# Fitting a minibinder to a truncated hemoglobin

How do you grip a surface that mixes charged side chains, histidines and oily patches? Covering nonpolar atoms is usually favorable, but polar groups stripped of water need new partners. That is the problem at this site on a group 1 truncated hemoglobin from Roseibium.

Target sequence: MTGSKQTLYEKYGGFPGVRQVVTEFYERALDNDVVGHFFEDVNMARLIDHQTKMIAGLLGGPVEVSDARLAMAHAHLEVGHHHFDEIALILNETLTDAGFEKQDRVKAIAAVEARRSVIVRRSKAA

Starting binder, 65 residues in three helices: DEKLDHLFNLAAQAIKEGDEIFFEMIVFSIIIYGRSIGYFKDMKNPEEKENEIFREAYKRYKELQ

Folding the sequences together gives this model.
């Protein structure tokens, strides 16, 4: 017995498990009055594939995502703290319904929250 | 548009570096931002928007060579 720690990515089913969570997340997000407009007229299959990789990386999977590149990609999108709050709420609801244990949801949300200042930075300049 | 021009240049840089994840981030940013300024007004579906983005990004990538 090696005593190796299991990542949340591994615990919850690797890419297929993360993809299911991301799919269910976007089903809620598209209908959400606060953030749904960001996703109008986008290719949802492509977005879900992309976001599955991003979330897998945050959960300890085999994907590296640069915070600097996240910042560059979001620089012009007018994402505010209230948008980010709503995204985090939807994600927590999705993880709950997917059967994530509470301590694991806390960890997953913390990983997402760590990117708030990278994603919201320009909107916060008030 | 200065912001859209910057996003297309980032997309071209992502192509040059082979950074597929970054490229996809930028494509979605162009779709979201471009919609907000009316860039895609004549286009009806996501595939058309993506193909237009790919064409412009690749054009700029070739200009970097």
């Amino acid at each position: 017995m090696t005593g190796s720690k299991q990542t949340l990515y591994e615990k919850y089913g690797g890419f297929p498990g993360v993809r299911q969570v991301v799919t269910e997340f976007y089903e809620r997000a598209l209908d959400n009055d606060v953030v749904g407009h960001f996703f109008e007229d986008v290719n949802m299959a492509r977005l879900i594939d992309h976001q599955t990789k991003m979330i897998a990386g945050l959960l300890g999977g085999p994907v590296e995502v640069s915070d600097a590149r996240l910042a560059m990609a979001h620089a012009h999108l007018e994402v505010g703290h209230h948008h980010f709050d709503e995204i985090a709420l939807i994600l927590n609801e999705t993880l709950t319904d997917a059967g994530f244990e509470k301590q694991d949801r806390v960890k997953a949300i913390a990983a997402v929250e760590a990117r708030r200042s990278v994603i919201v930075r320009r909107s916060k300049a008030a | 548009d200065e912001k859209l021009d910057h996003l297309f240049n980032l997309a071209a840089q992502a192509i040059k570096e082979g950074d597929e994840i970054f490229f996809e981030m930028i494509v979605f940013s162009i779709i979201i931002y471009g919609r907000s300024i009316g860039y895609f007004k004549d286009m009806k579906n996501p595939e058309e928007k993506e193909n237009e983005i790919f064409r412009e990004a690749y054009k700029r990538y070739k200009e970097l060579q």

All structures and binding effects here are computed, and none has been checked by experiment. Each variant makes swaps in the template, the best binder so far, and is compared with it.

## 1. M25Q/R35K/K49P

In binder helix 2, M25 touches target M54, L70 and A73, while R35 hydrogen-bonds to the target backbone at H37, F38 and E40. K49, in helix 3, pairs with target D41.

The swaps bring a large predicted loss. Q25 shifts to target H50, K35 keeps only the H37 backbone bond while pairing with E40, and P49 has no steady partner. Any of these could contribute.

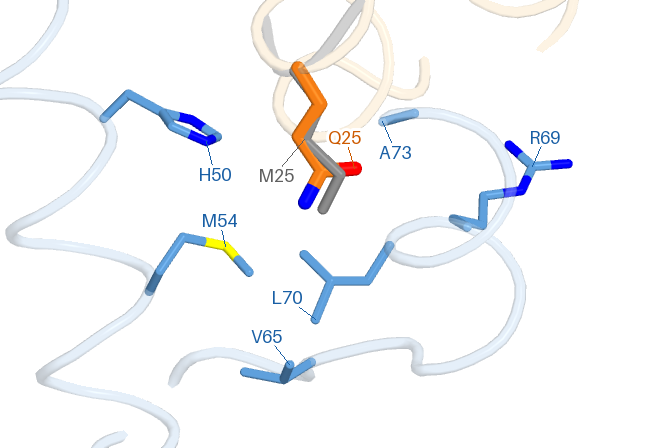
M25Q, with the old side chain gray, the new one orange, and target H50, M54, V65, R69, L70 and A73 blue. Each close-up shows one of several predicted models, with close polar atoms joined by dashes; the text follows the consensus of the predictions, so the two can differ.

## 2. L7T

L7, in binder helix 1, rests against target H76. Predicted affinity falls sharply with threonine, and no reliable binding arrangement emerges. A shorter, more polar side chain may cover the histidine poorly.

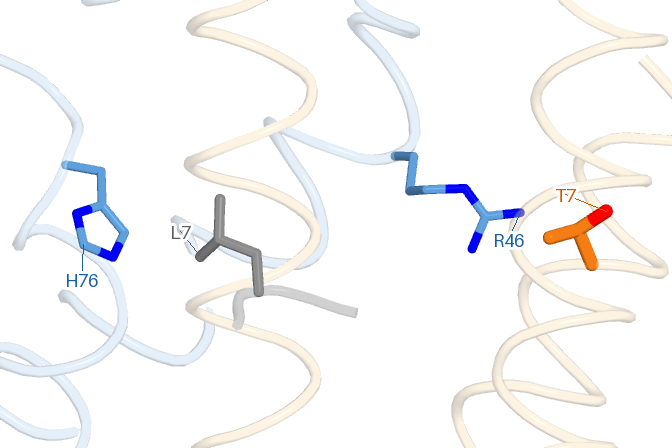
L7T overlaid on the template's pose, with target R46 and H76.

## 3. F22L

F22, in binder helix 2, lies against target R69 and M72. Leucine is predicted to be very harmful. It reaches the same residues, but the salt bridge from binder E17 to target R69 disappears, along with some nearby packing. The ring may help position that arginine.

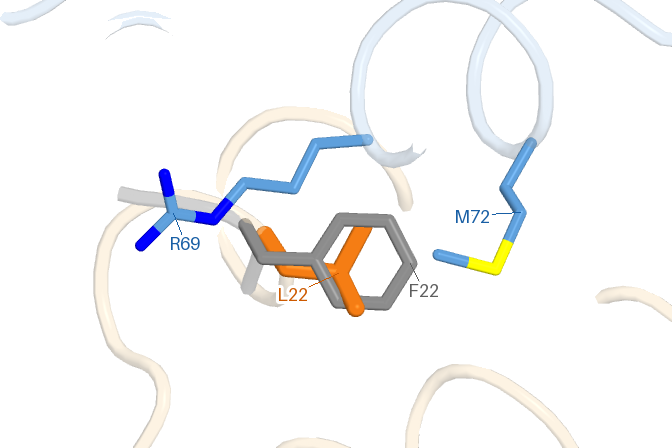
F22L beside target R69 and M72.

## 4. F22W

Tryptophan now replaces the ring facing target R69 and M72. The swap is predicted to be harmless but no improvement, so the template stays. W22 retains these partners, suggesting that another broad aromatic face can do the job.

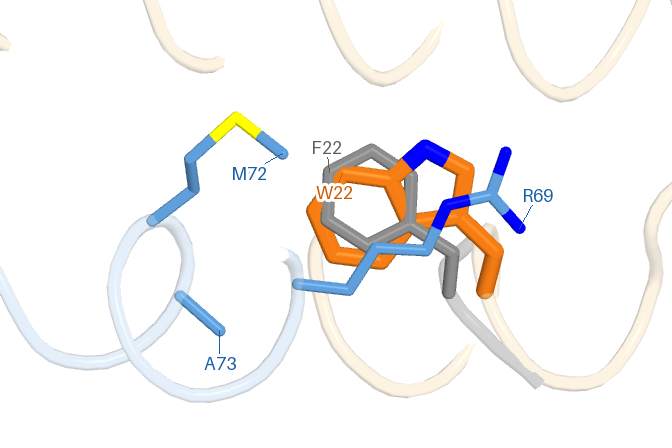
F22W beside target R69, M72 and A73.

## 5. M25L/R35K/P46S

Binder M25 meets the patch around target M54, R35 holds the target backbone, and P46, in helix 3, touches target loop residues D41, V42 and N43.

The modelled interaction gets much weaker. L25 preserves methionine's contacts, but K35 trades backbone bonds for salt bridges and S46 touches only target N43. Those changes are plausible causes, though neither is isolated.

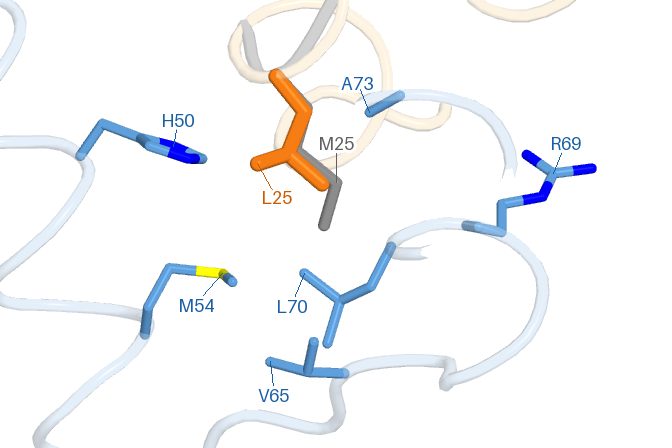
M25L among target H50, M54, V65, R69, L70 and A73.

## 6. E17K/D19S/E50M

Binder E17, in helix 1, and D19, in the following loop, pair with target R69. E50, in helix 3, engages target N43 and R46.

The predicted loss is large, leaving no dependable model of the complex. Removing negative charges opposite arginines, and reversing one, probably spoils the electrostatic match.

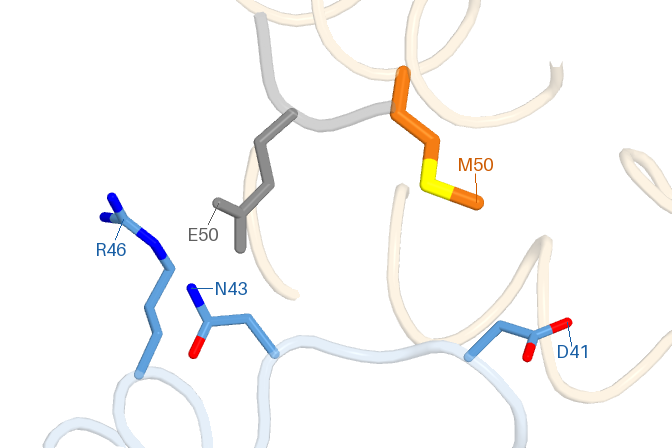
E50M overlaid on the template's pose, with target D41, N43 and R46.

## 7. R35E

Binder R35 donates hydrogen bonds to the backbone of target H37, F38 and E40. With glutamate, predicted affinity drops steeply and the binder's placement becomes uncertain. A carboxylate cannot donate those bonds, and target E40 and D41 may repel it.

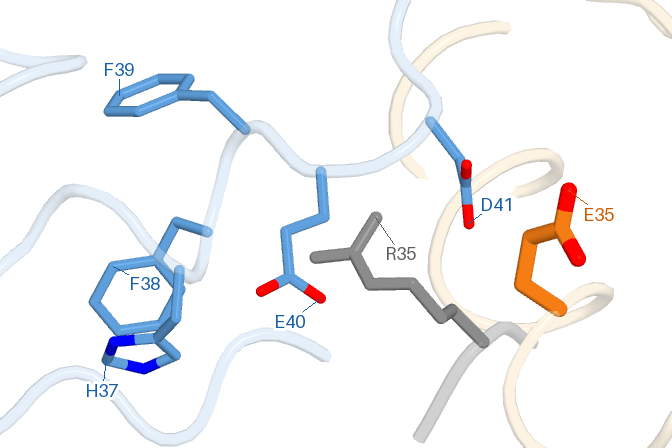
R35E near target H37, F38, F39, E40 and D41.

## 8. S29A

S29, in binder helix 2, hydrogen-bonds to the backbone of target A73 and touches L77. Alanine gives a predicted gain and enters the template.

A29 nestles against target A73 and L77. Alanine favors helices and is cheaper to bury than serine, which may outweigh the lost hydrogen bond.

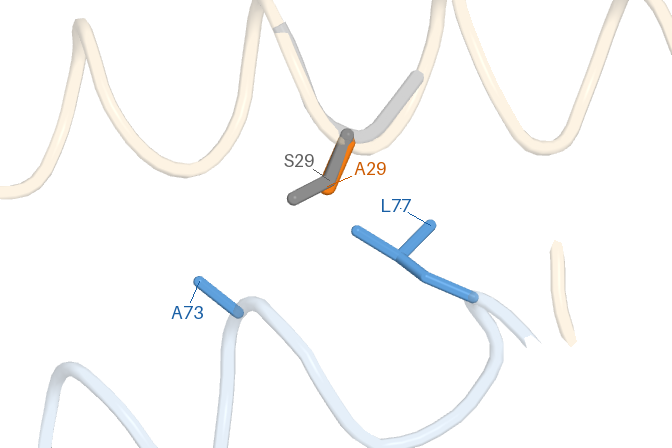
S29A beside target A73 and L77.

## 9. K3R/Y33F/P46K

Binder K3 (helix 1) and Y33 (helix 2) touch target H76, while P46 meets the target loop around V42. Together the swaps are predicted to be very harmful, and the binder finds no convincing position. Losing proline's compact ring may matter, but so may the changes around the histidine.

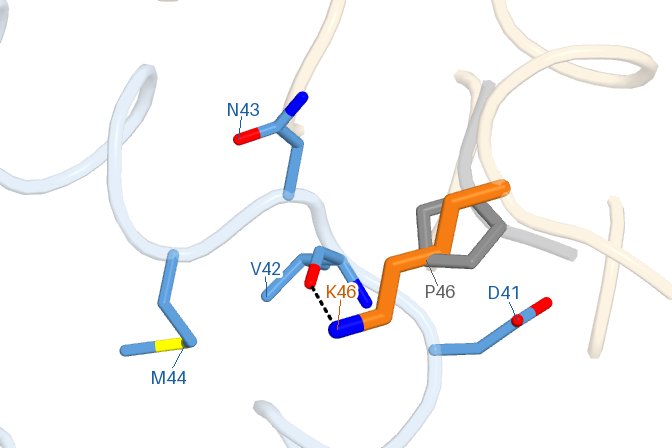
P46K near target D41, V42, N43 and M44.

## 10. F22N/M25E/A29F

Along binder helix 2, F22 touches target R69 and M72, M25 reaches M54, R69, L70 and A73, and A29 meets A73 and L77.

The modelled interaction weakens greatly, with no trustworthy contacts to inspect. Losing the ring at 22, burying charge at 25 and crowding position 29 are all possible reasons.

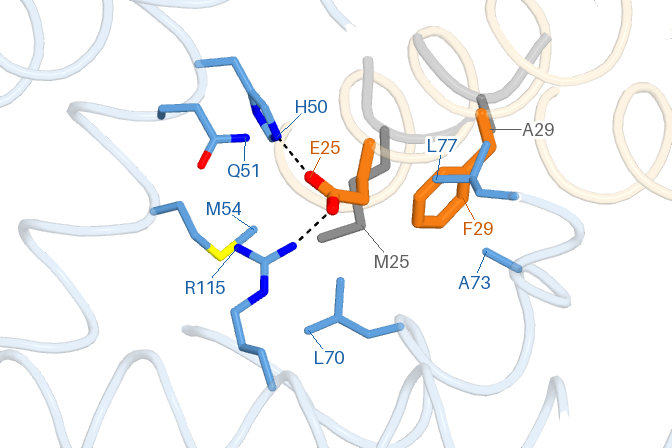
M25E and A29F with target H50, Q51, M54, L70, A73, L77 and R115.

## 11. I21L

I21, in binder helix 2, only grazes target H50, M54 and V63. Leucine leaves predicted affinity about the same and is not kept. It settles against target H50, K53 and M54, so closer contact need not bring a benefit.

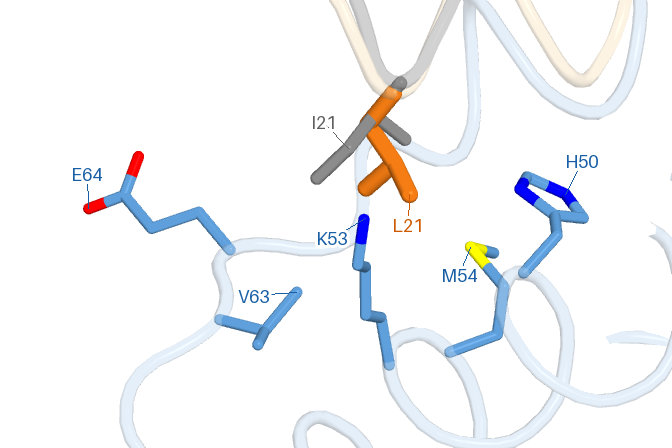
I21L with target H50, K53, M54, V63 and E64.

## 12. F28W

F28, midway along binder helix 2, sits among target V42, R46, L47 and H50. Tryptophan causes a large predicted loss.

W28 hydrogen-bonds to the backbone of target F38 and reaches H74 and L77, but leaves R46 and H50. Binder R35 loses its own bond to that F38 backbone, suggesting that the larger ring disturbs its neighbors.

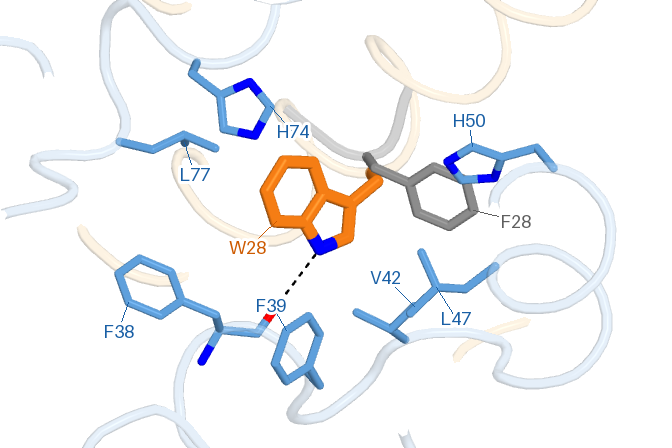
F28W among target F38, F39, V42, L47, H50, H74 and L77.

## 13. M25Q/I26L/K44D

Binder M25 covers the patch around target M54, adjacent I26 touches target A73, and loop residue K44 brushes target D41.

Predicted affinity decreases. Q25 touches only target H50, L26 keeps A73, and D44 makes no lasting contact. Uncompensated loss of methionine's packing may contribute.

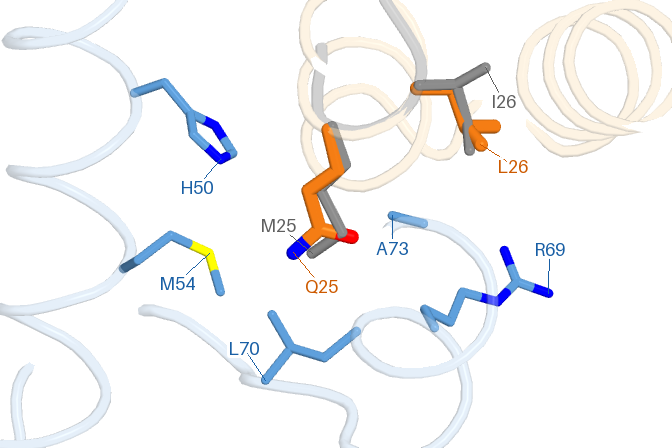
M25Q and I26L with target H50, M54, R69, L70 and A73.

## 14. H6E/L7Y/M25S

In binder helix 1, H6 skims target H76 and L7 leans on it. M25 contacts target M54, R69, L70 and A73. The combination is predicted to be helpful and becomes the template.

E6 hydrogen-bonds to target H76, Y7 lies against A73 and H76 and bonds to their backbone, and S25 bonds to H50. Binder E24 also bonds to target H50 and moves its salt bridge from R46 to K53. This polar network may repay the lost methionine packing, though no swap can take individual credit.

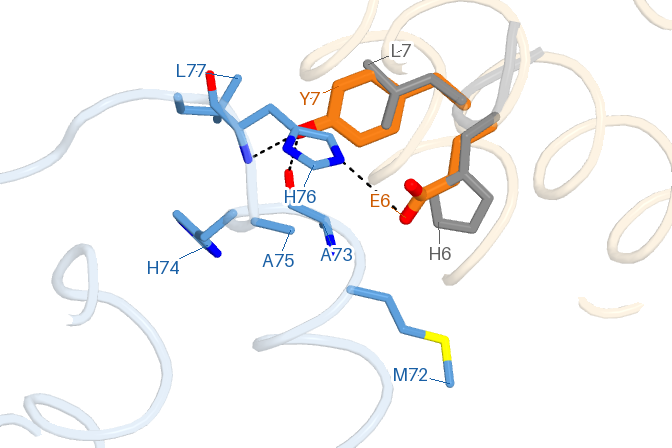
L7Y and H6E with target M72, A73, H74, A75, H76 and L77.

## 15. F22E/A29I/I32F

Binder F22 faces target R69 and M72, while A29 and I32, a turn apart on helix 2, share target L77.

The result is a large predicted loss. E22 pairs with target R69 but leaves M72, I29 shifts toward M72, and F32 keeps L77. Binder E6 loses its bond to target H76, and Y7 its bond to A73, perhaps because added bulk displaces helix 1.

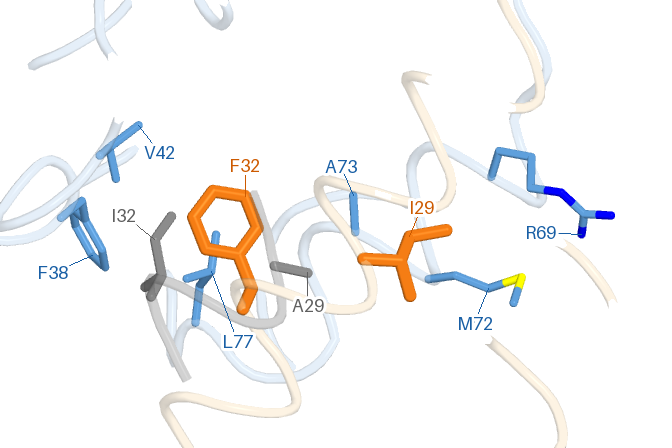
I32F and A29I with target F38, V42, R69, M72, A73 and L77.

## 16. I32W

Binder I32 rests on target L77. Tryptophan makes the modelled interaction far weaker, without a well-defined bound arrangement. The double ring is probably too big for this space.

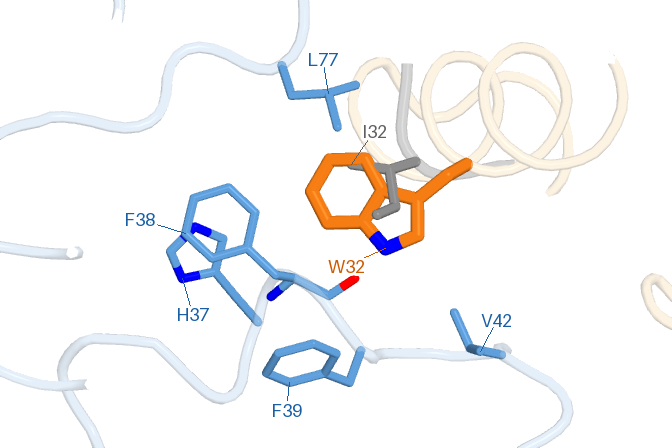
I32W overlaid on the template's pose, with target H37, F38, F39, V42 and L77.

## 17. F22Y

This swap adds a hydroxyl to the binder ring touching target R69 and M72. Predicted affinity decreases sharply. Y22 instead contacts target R46 and D49, implying a different binding orientation. The hydroxyl may fit poorly at the original spot, though the contacts do not show why.

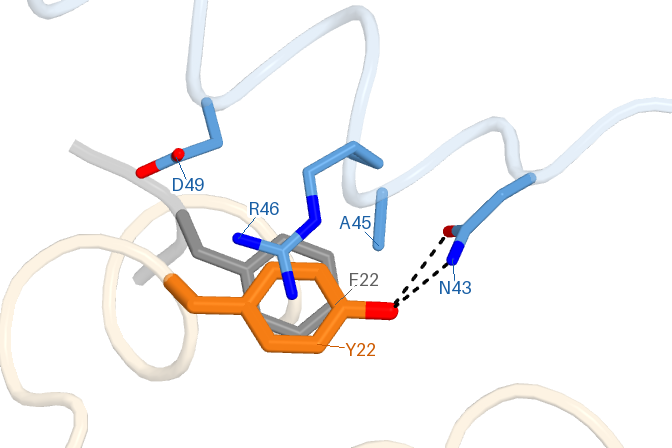
F22Y with the template overlaid on the new pose, near target N43, A45, R46 and D49.

## What this target wants

The best design comes from variant 14 and carries H6E/L7Y/M25S/S29A, a large predicted gain over the start.

Final sequence: DEKLDEYFNLAAQAIKEGDEIFFESIVFAIIIYGRSIGYFKDMKNPEEKENEIFREAYKRYKELQ

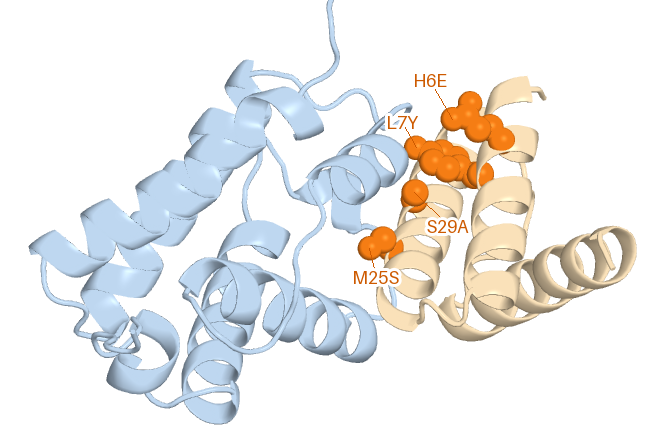
The final complex, with the target pale blue, the binder pale orange and changed side chains as orange spheres.

The predictions favor a closely fitted helix 2: phenylalanine or tryptophan at binder position 22, phenylalanine at 28, small alanine at 29 and moderately sized isoleucine at 32. Around it, they favor keeping R35 against the target backbone and acidic residues at 17, 19 and 50 opposite target arginines. Binder E6, Y7 and S25 are favored as a set, supplying hydrogen bonds around target H76 and H50. Binder P46 seems worth keeping, though it changes only alongside other swaps.

They disfavor tryptophan at binder positions 28 and 32, leucine or tyrosine at 22, threonine at 7 and glutamate at 35. Overall, the models prefer nonpolar side chains sized to their spaces and polar groups with a partner within reach.